The target is a PB1 domain-containing protein from a plant of the order Lamiales.

Target sequence: MERHNSNLNNGNKVKLLCSYGGKILSRPTDHQLTYVGGDTKILAVDRTVKFSEIAAKLNSLCNRNDSSEISLKYQLPGEDLDALVSLIDDDDVEHMMVEYERMQRISTKPTRLRIFIFDISGPPLRR

The starting design is a helical minibinder of 86 residues: MSVLEELEELFERFIREAGSEASGIRIKFRNFKRSGSPYNAERIASRFVKLGGSEEEIEEALSLFLEAMDEDQRELFLELLERALR

The two are predicted to dock like this:
């Protein structure tokens, strides 16, 4: 029974703010980037989550009916919306968690990871 | 030629040689071009090393990333590289 408490350790769960359906817009007056519209929800994941699992949960969160490709990027605490980091595989998920934990230890402000979910069907890339 | 154009040429050359597994670098570089963040640069560099970039290619990429950065960004970038490559 004592091992039950280790399975409930909050250090093994990470709450992610997950934003989708909105747009990143620049204010004309000061060029400050803001995320306008859409929805933001909380997703709790194991610290050891793999990319395929987190991508599947995020697709479900967006109420998508298929395995459509999505583009994921995350915002480190204190960074601006033009500094979002690509999240495309297990290495990226592991690195995101390591950086989040580091920032939690050294930051004097509340810290939260925020993941943005974009449709991969943005404007075509140039040649 | 600008620093960003040199980086893009380097990565596209590498992708042609390494194949589809390396195409993720293109996605990451697109994001780096929008932000200039050392976090994105580090993720690209670490992926480049993991995918077998030559020592010459890696040194060229790092030099170009550093040239694109100010002093505070360079310090963060180098710290991120040390943590990622351990």
């Amino acid at each position: 029974m004592e091992r039950h408490n280790s399975n409930l350790n909050n250090g093994n769960k990470v709450k992610l703010l997950c934003s989708y359906g909105g747009k990143i817009l620049s204010r004309p007056t000061d060029h400050q980037l803001t995320y306008v519209g859409g929805d933001t929800k909380i997703l709790a994941v194991d610290r050891t989550v793999k990319f395929s699992e987190i991508a599947a949960k995020l697709n479900s969160l967006c109420n998508r009916n298929d395995s459509s490709e999505i583009s994921l990027k995350y915002q480190l605490p204190g960074e601006d919306l033009d500094a979002l980091v690509s999240l495309i595989d297990d290495d990226d998920v592991e690195h995101m968690m390591v950086e989040y934990e580091r920032m939690q230890r050294i930051s004097t402000k509340p810290t939260r990871l925020r993941i943005f979910i974009f449709d991969i069907s943005g404007p075509p890339l140039r040649r | 030629m600008s620093v960003l154009e040199e980086l893009e040429e380097l990565f596209e050359r590498f992708i042609r040689e390494a194949g589809s597994e390396a195409s993720g670098i293109r996605i990451k570089f697109r994001n780096f071009k929008r932000s200039g963040s050392p976090y994105n640069a580090e993720r690209i560099a670490s992926r480049f090393v993991k995918l077998g970039g030559s020592e010459e290619e890696i040194e060229e990429a790092l030099s170009l990333f550093l040239e694109a950065m100010d002093e505070d960004q360079r310090e963060l970038f180098l710290e991120l590289l040390e943590r990622a490559l351990r």

The site on the target takes in strand residues K73 and Y74, a loop stretch from L76 to D89, and a helix bearing D91, D92, H95, E99 and R102. Every structure and outcome here, however plausible, is computed rather than measured. All swaps are in the binder, and each variant is built on and compared with the current lead, initially the starting design.

Problem: Binder R83 forms a salt bridge with target E99 and rests against target R102, despite their like charges. Does R to Y at position 83 weaken or strengthen predicted binding?

Solution: It weakens it greatly, and the variant has no reliable placement on the target. Tyrosine cannot form the salt bridge, which may be part of the cost.

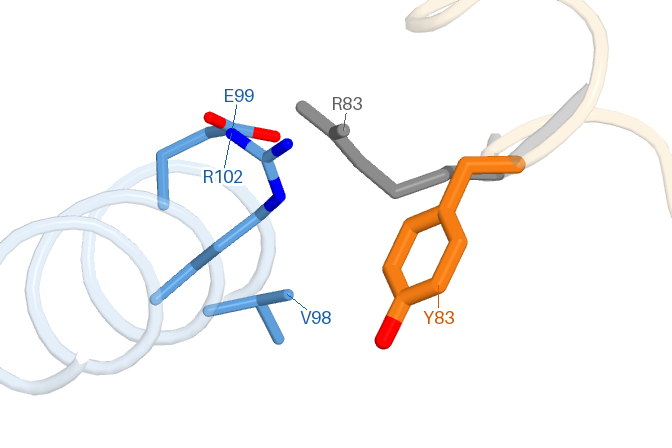
R to Y at position 83, overlaid on the earlier pose near target V98, E99 and R102, with the old side chain gray, the new one orange and target residues blue. Each close-up shows one of several predicted models, with close polar atoms joined by dashes; some don't hold up in repeat predictions, and the text doesn't count them.

Problem: Binder K50 pairs with target D91, while binder R34 and E79 have no steady contacts. How does predicted affinity change with R to K at position 34, K to Q at 50 and E to M at 79?

Solution: It falls sharply, and no dependable complex emerges. Losing the charge at 50 is a plausible cause, but the three swaps cannot be separated.

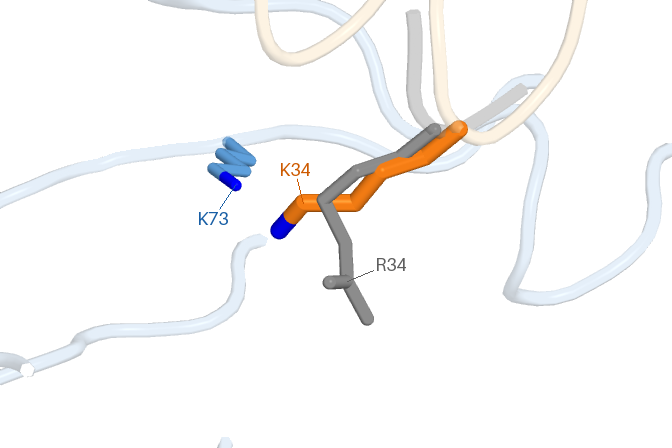
R to K at position 34, overlaid on the earlier pose near target K73.

Problem: Binder L80, in helix 5, makes no lasting contact with the target. Would L to W at position 80 make the binder better?

Solution: Probably not; it looks far worse, and its position on the target becomes uncertain. The contacts offer no explanation, though the large indole ring may be hard to accommodate.

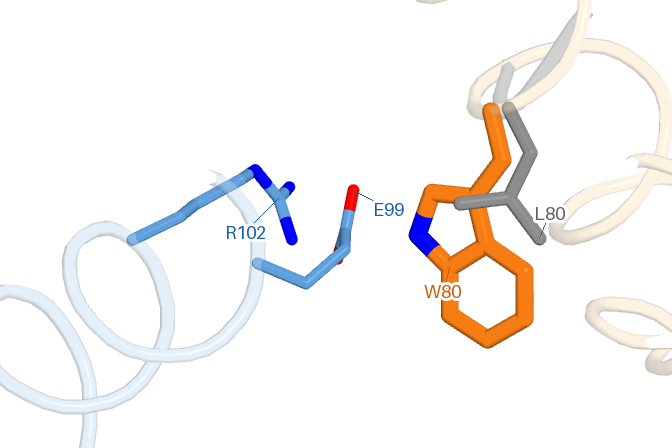
L to W at position 80, overlaid on the earlier pose near target E99 and R102.

Problem: Binder S35 just grazes target D82. Claim: S to N at position 35 gives a better binder than the current lead. Agree or disagree?

Solution: Disagree; it is predicted to bind far worse, without a settled pose. So faint a contact hardly explains this, although there may be little room for more than serine.

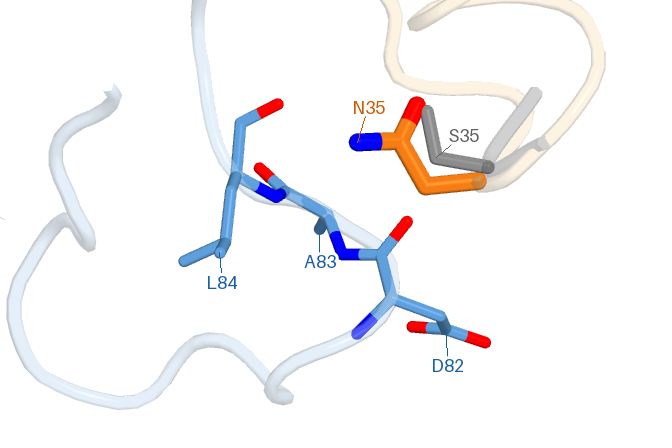
S to N at position 35, overlaid on the earlier pose near target D82, A83 and L84.

Problem: Binder K28 lies against target I88 and pairs with D92, binder R34 has no steady partner, and binder R83 meets target E99 and R102. With K to M at position 28, R to E at 34 and R to I at 83, is the variant better, worse or the same?

Solution: Far worse in the prediction, with no trustworthy pose. Removing three positive charges opposite a largely acidic site probably hurts, though no single swap can be blamed.

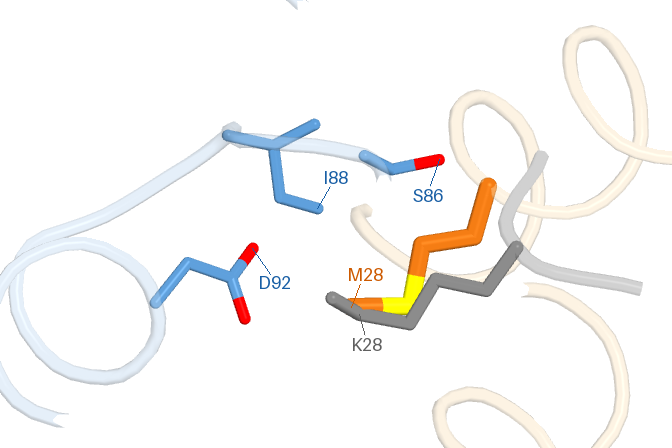
K to M at position 28, with target S86, I88 and D92.

Problem: Binder L80 has no steady target partner. Does L to Y at position 80 weaken or strengthen predicted binding?

Solution: It weakens it greatly, leaving the binding mode unresolved. Together with the tryptophan result, this suggests that large aromatic rings fit poorly here.

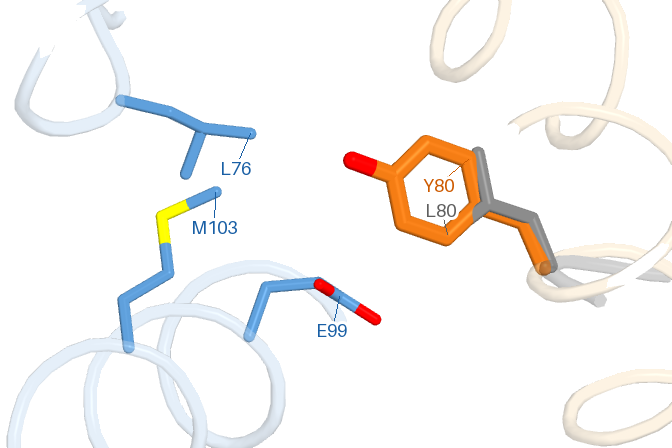
L to Y at position 80, overlaid on the earlier pose near target L76, E99 and M103.

Problem: Binder R83 reaches both E99 and R102 on the target. What happens to predicted affinity with R to K at position 83?

Solution: It falls steeply, and the variant cannot be placed with confidence. Lysine keeps the charge, so charge alone seems insufficient. Arginine's reach and flat guanidinium group, which both lysine and tyrosine lack, may let it pair with E99 while lying against R102.

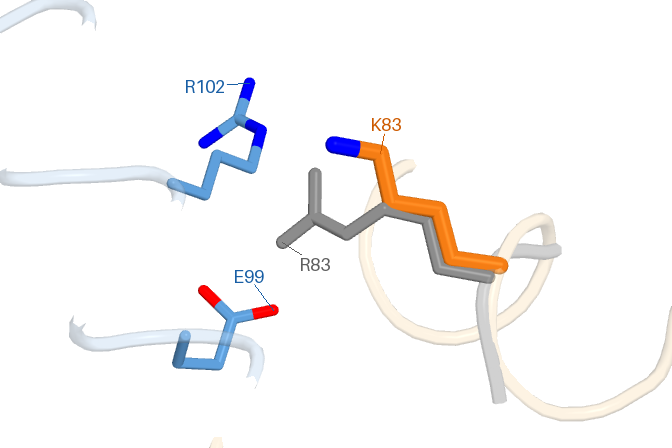
R to K at position 83, overlaid on the earlier pose near target E99 and R102.

Problem: Binder N31 touches and hydrogen-bonds to target K73, and also bonds to the backbone of target L84. Would N to D at position 31 make the binder better?

Solution: Probably, yes, and by a large predicted margin, so this variant becomes the current lead. D31 forms a salt bridge with K73 and hydrogen-bonds to target S86, including its backbone, in place of L84. Elsewhere, binder I27 settles against target I88, binder K28 bonds to the S86 backbone, and binder R47 gains target D92. Aspartate is about the size of asparagine, so it likely adds a complementary charge without crowding.

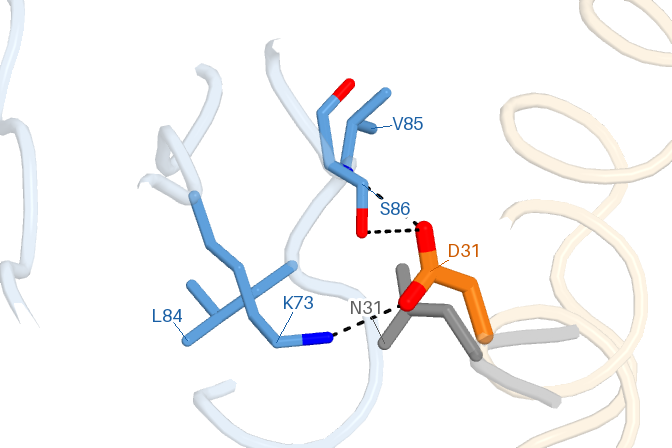
N to D at position 31, with target K73, L84, V85 and S86.

Problem: Binder K28 contacts target S86, I88 and D92, and binder E42 brushes target H95. Binder R47 leans on target I88 and pairs with D89 and D92. Claim: K to H at position 28, E to G at 42 and R to K at 47 together improve on the current lead. Agree or disagree?

Solution: Agree; the variant is predicted to bind better and becomes the current lead, with D31 retained. H28 lies against S86 and I88 and hydrogen-bonds to D92, G42 has no steady contact, and K47 pairs with all of target D89, D91 and D92. Binder Y39 gains a hydrogen bond to target E79. Binder R43 gains target V85 and the D91 backbone but loses its bond to H95, and binder S35 leaves target D82. Fuller pairing with the aspartates may help, but the credit belongs to the three swaps jointly.

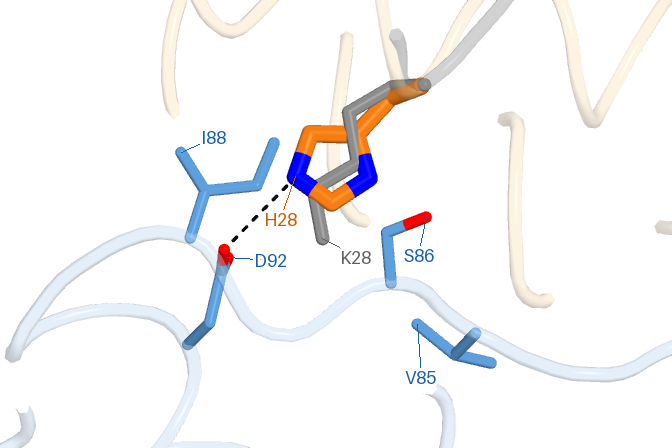
K to H at position 28, with target V85, S86, I88 and D92.

Problem: Binder I58, in helix 4, has no steady contact with the target. Is the variant with I to V at position 58 better, worse or the same?

Solution: About the same, as predicted, so the swap is not kept. Valine makes no contact either, and removing one carbon away from the interface probably disturbs little.

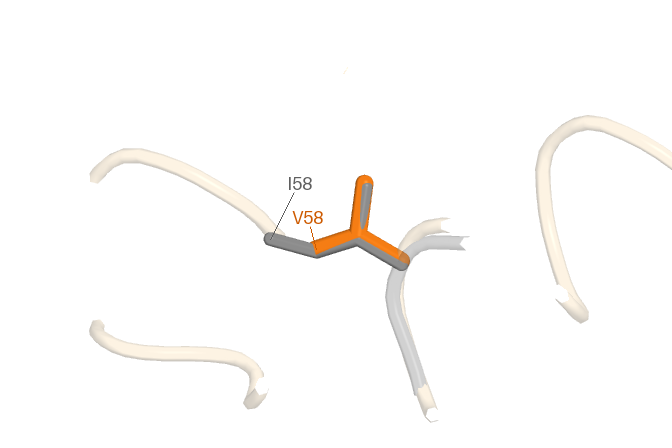
I to V at position 58, with no target residue close enough to draw.

Problem: Binder R43 rests on target V85 and H95, pairs with D91 and D92, and bonds to the D91 backbone. Binder M69 has no steady partner, and binder R83 meets target E99 and R102. Do R to H at position 43, M to Y at 69 and R to Y at 83 weaken or strengthen predicted binding?

Solution: They weaken it greatly. H43 hydrogen-bonds to target Y74 and D92 and still touches V85 and H95, Y83 lies against target V98 and R102, and Y69 finds no partner. The salt bridges from 43 and 83 vanish, as do the hydrogen bonds from binder Y39 and N40. The new packing seems a poor substitute, though this variant cannot apportion the loss.

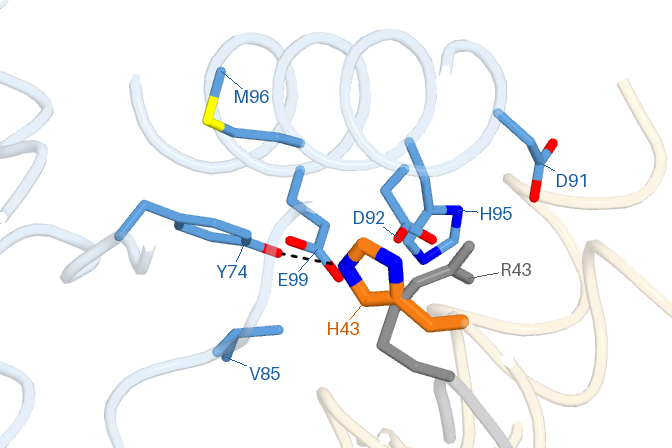
R to H at position 43, with target Y74, V85, D91, D92 and H95.

Problem: Binder D31 engages target K73 and S86, binder Y39 covers target L76 and bonds to E79, and binder R83 meets target E99 and R102. Describe the change in predicted affinity from D to A at position 31, Y to E at 39 and R to G at 83.

Solution: It drops sharply, and no convincing pose remains. Three anchoring side chains go at once, and E39 would bring a negative charge toward target E79. Any of these could contribute.

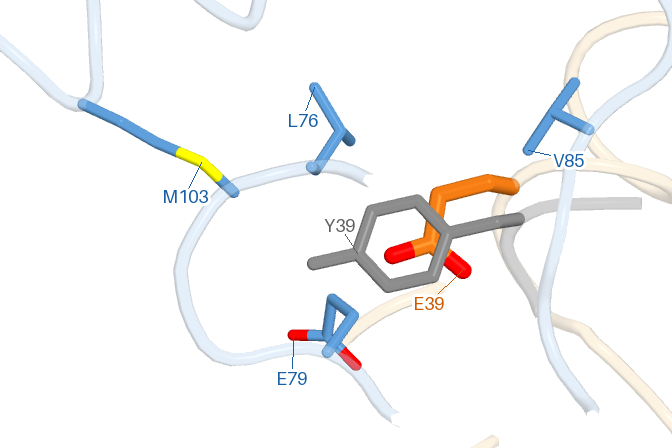
Y to E at position 39, overlaid on the earlier pose near target L76, E79, V85 and M103.

Problem: Binder R43 pairs with target D91 and D92 while lying against V85 and H95. Would R to H at position 43, on its own, make the binder better?

Solution: Probably not; it looks worse, though less so than the triple swap containing it. H43 again bonds to target Y74 and D92, and binder S46 gains a bond to target D91. However, both of the arginine's salt bridges go, along with the hydrogen bonds from binder Y39 and N40. A shorter, mostly neutral ring apparently cannot replace a positive charge here.

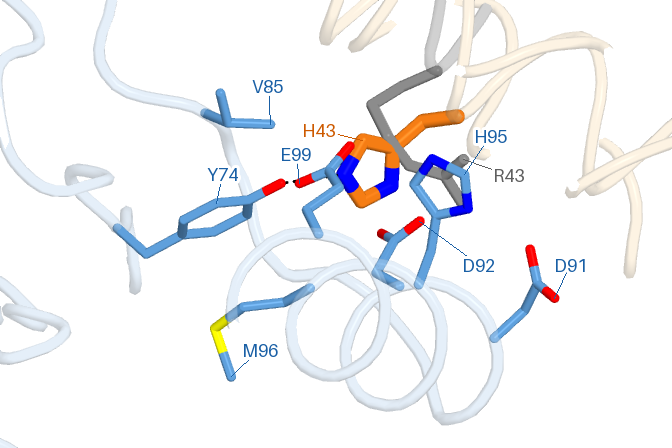
R to H at position 43, with target Y74, V85, D91, D92 and H95.

Problem: Binder E55, in helix 4, has no lasting target contact. Claim: E to R at position 55 improves on the current lead. Agree or disagree?

Solution: Disagree; predicted binding is about equal, and the lead stands. R55 finds no partner, which suggests that extra positive charge does little away from the target's acidic residues.

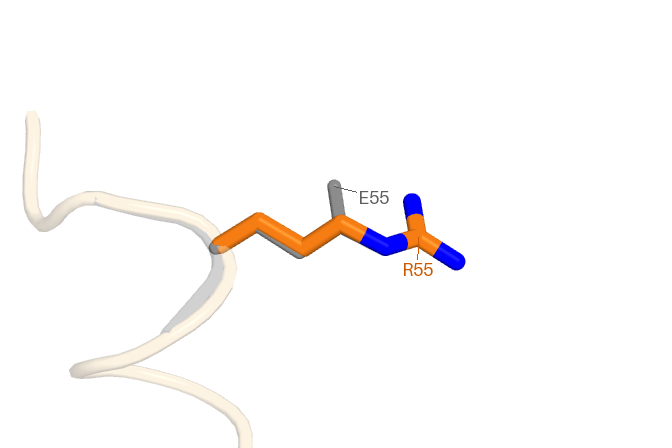
E to R at position 55, with no target residue close enough to draw.

Problem: Binder N40 hydrogen-bonds to the backbone of target L84. Is the variant with N to A at position 40 better, worse or the same?

Solution: Far worse by prediction, and it has no well-defined pose. Alanine's methyl group cannot make that bond, which may be needed to align the binder with the target's loop.

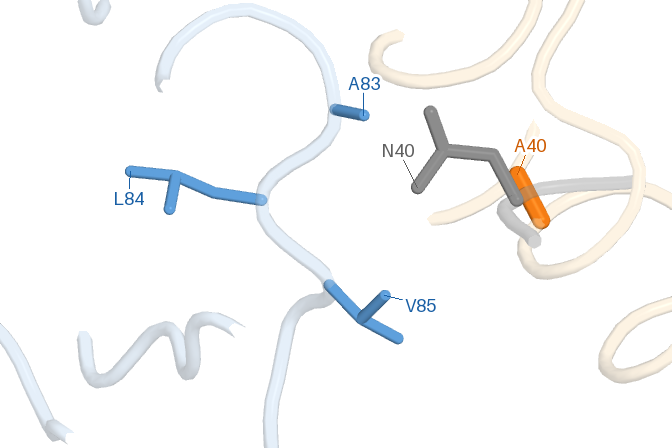
N to A at position 40, overlaid on the earlier pose near target A83, L84 and V85.

Problem: Binder M69 sits in a loop with no steady target contact. Does M to Y at position 69, alone, weaken or strengthen predicted binding?

Solution: It weakens it greatly, although Y69 has no target partner either. Binder Y39 loses its bond to target E79, and binder R43 loses target V85 and the D91 backbone, while binder S35 and Y39 pick up other packing. The effect seems indirect, perhaps through the binder's own fold, and it may also have contributed to the earlier triple swap's decline.

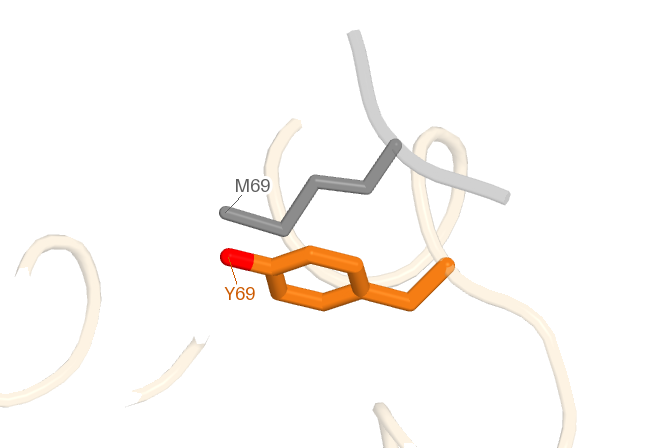
M to Y at position 69, with no target residue close enough to draw.

Problem: Binder Y39 contacts target L76 and E79, binder N40 bonds to the target's L84 backbone, and binder K47 pairs with target D89, D91 and D92. How does predicted affinity respond to Y to F at position 39, N to H at 40 and K to M at 47?

Solution: It falls a long way, and the binder adopts a different pose. F39 and H40 lie against target A83, and M47 has no steady partner. H40 still bonds to the L84 backbone, so that bond alone is not enough. Losing the hydroxyl at 39 and the charge at 47 may matter, but neither swap is isolated.

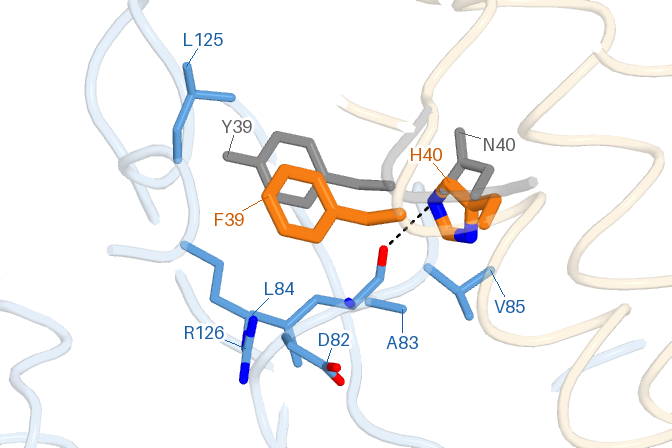
Y to F at position 39 and N to H at 40, with the old binder overlaid on the new pose near target D82, A83, L84 and V85.

Problem: Binder N40, in helix 3, holds the backbone of target L84. Would N to P at position 40 make the binder better?

Solution: Probably not; it looks far worse. P40 makes no steady contact and the pose slides. Binder Y39 leaves target E79, while binder R43 leaves target V85 and gains a salt bridge with E99. Like alanine, proline cannot donate the hydrogen bond, and it may also distort the helix.

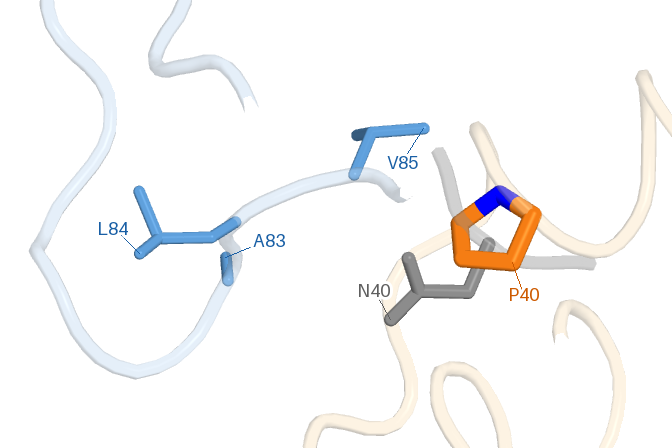
N to P at position 40, with target A83, L84 and V85.

Problem: Binder R43 combines packing on target V85 and H95 with salt bridges to D91 and D92. Claim: R to F at position 43 improves on the current lead. Agree or disagree?

Solution: Disagree; it is predicted to bind far worse, with no credible placement. Phenylalanine offers the aspartates neither charge nor hydrogen bonds. That would fit the milder loss with histidine, which can still bond to D92.

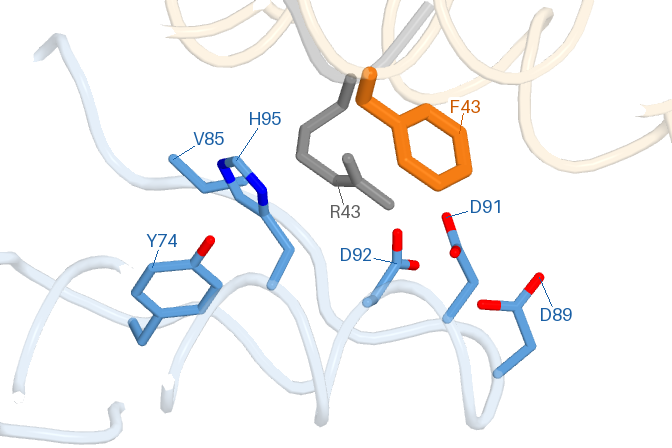
R to F at position 43, overlaid on the earlier pose near target Y74, V85, D91, D92 and H95.

The best design overall carries N to D at position 31, K to H at 28, E to G at 42 and R to K at 47. It is predicted to bind far better than the starting design, with a confidently modelled interface.

Final sequence: MSVLEELEELFERFIREAGSEASGIRIHFRDFKRSGSPYNAGRIASKFVKLGGSEEEIEEALSLFLEAMDEDQRELFLELLERALR

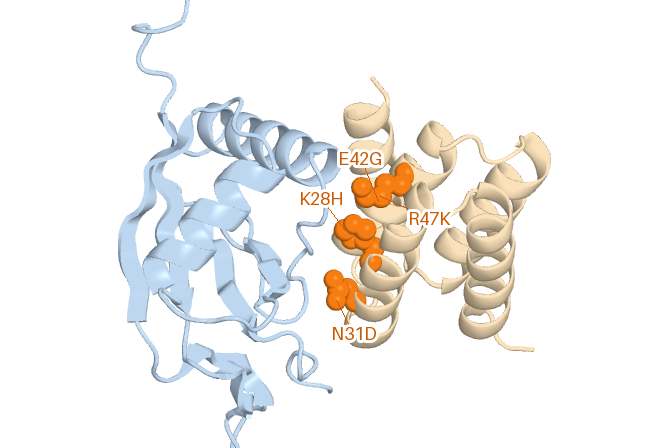
The whole final complex, with the target pale blue, the binder pale orange and the side chains that differ from the start as orange spheres.

What does this target want from a binder? The predictions favor charges placed directly opposite their partners. The clearest gain comes from aspartate at binder position 31, facing target K73 and S86. The target's D89, D91 and D92 are met by binder R43, K47 and K50, with arginine preferred to histidine or phenylalanine at 43. Binder position 83 favors arginine, even over lysine, beside target E99 and R102.

Along the target's loop, the predictions favor asparagine at binder position 40 for the L84 backbone. The best design also sets binder Y39 against target L76 and E79, and binder I27 and H28 against target I88, although their individual contributions are untested. The swaps to avoid are those that remove these charges or hydrogen bonds, along with large aromatics at binder position 80, asparagine at 35 and tyrosine at 69. Even a residue with no steady target contact is not necessarily free to change.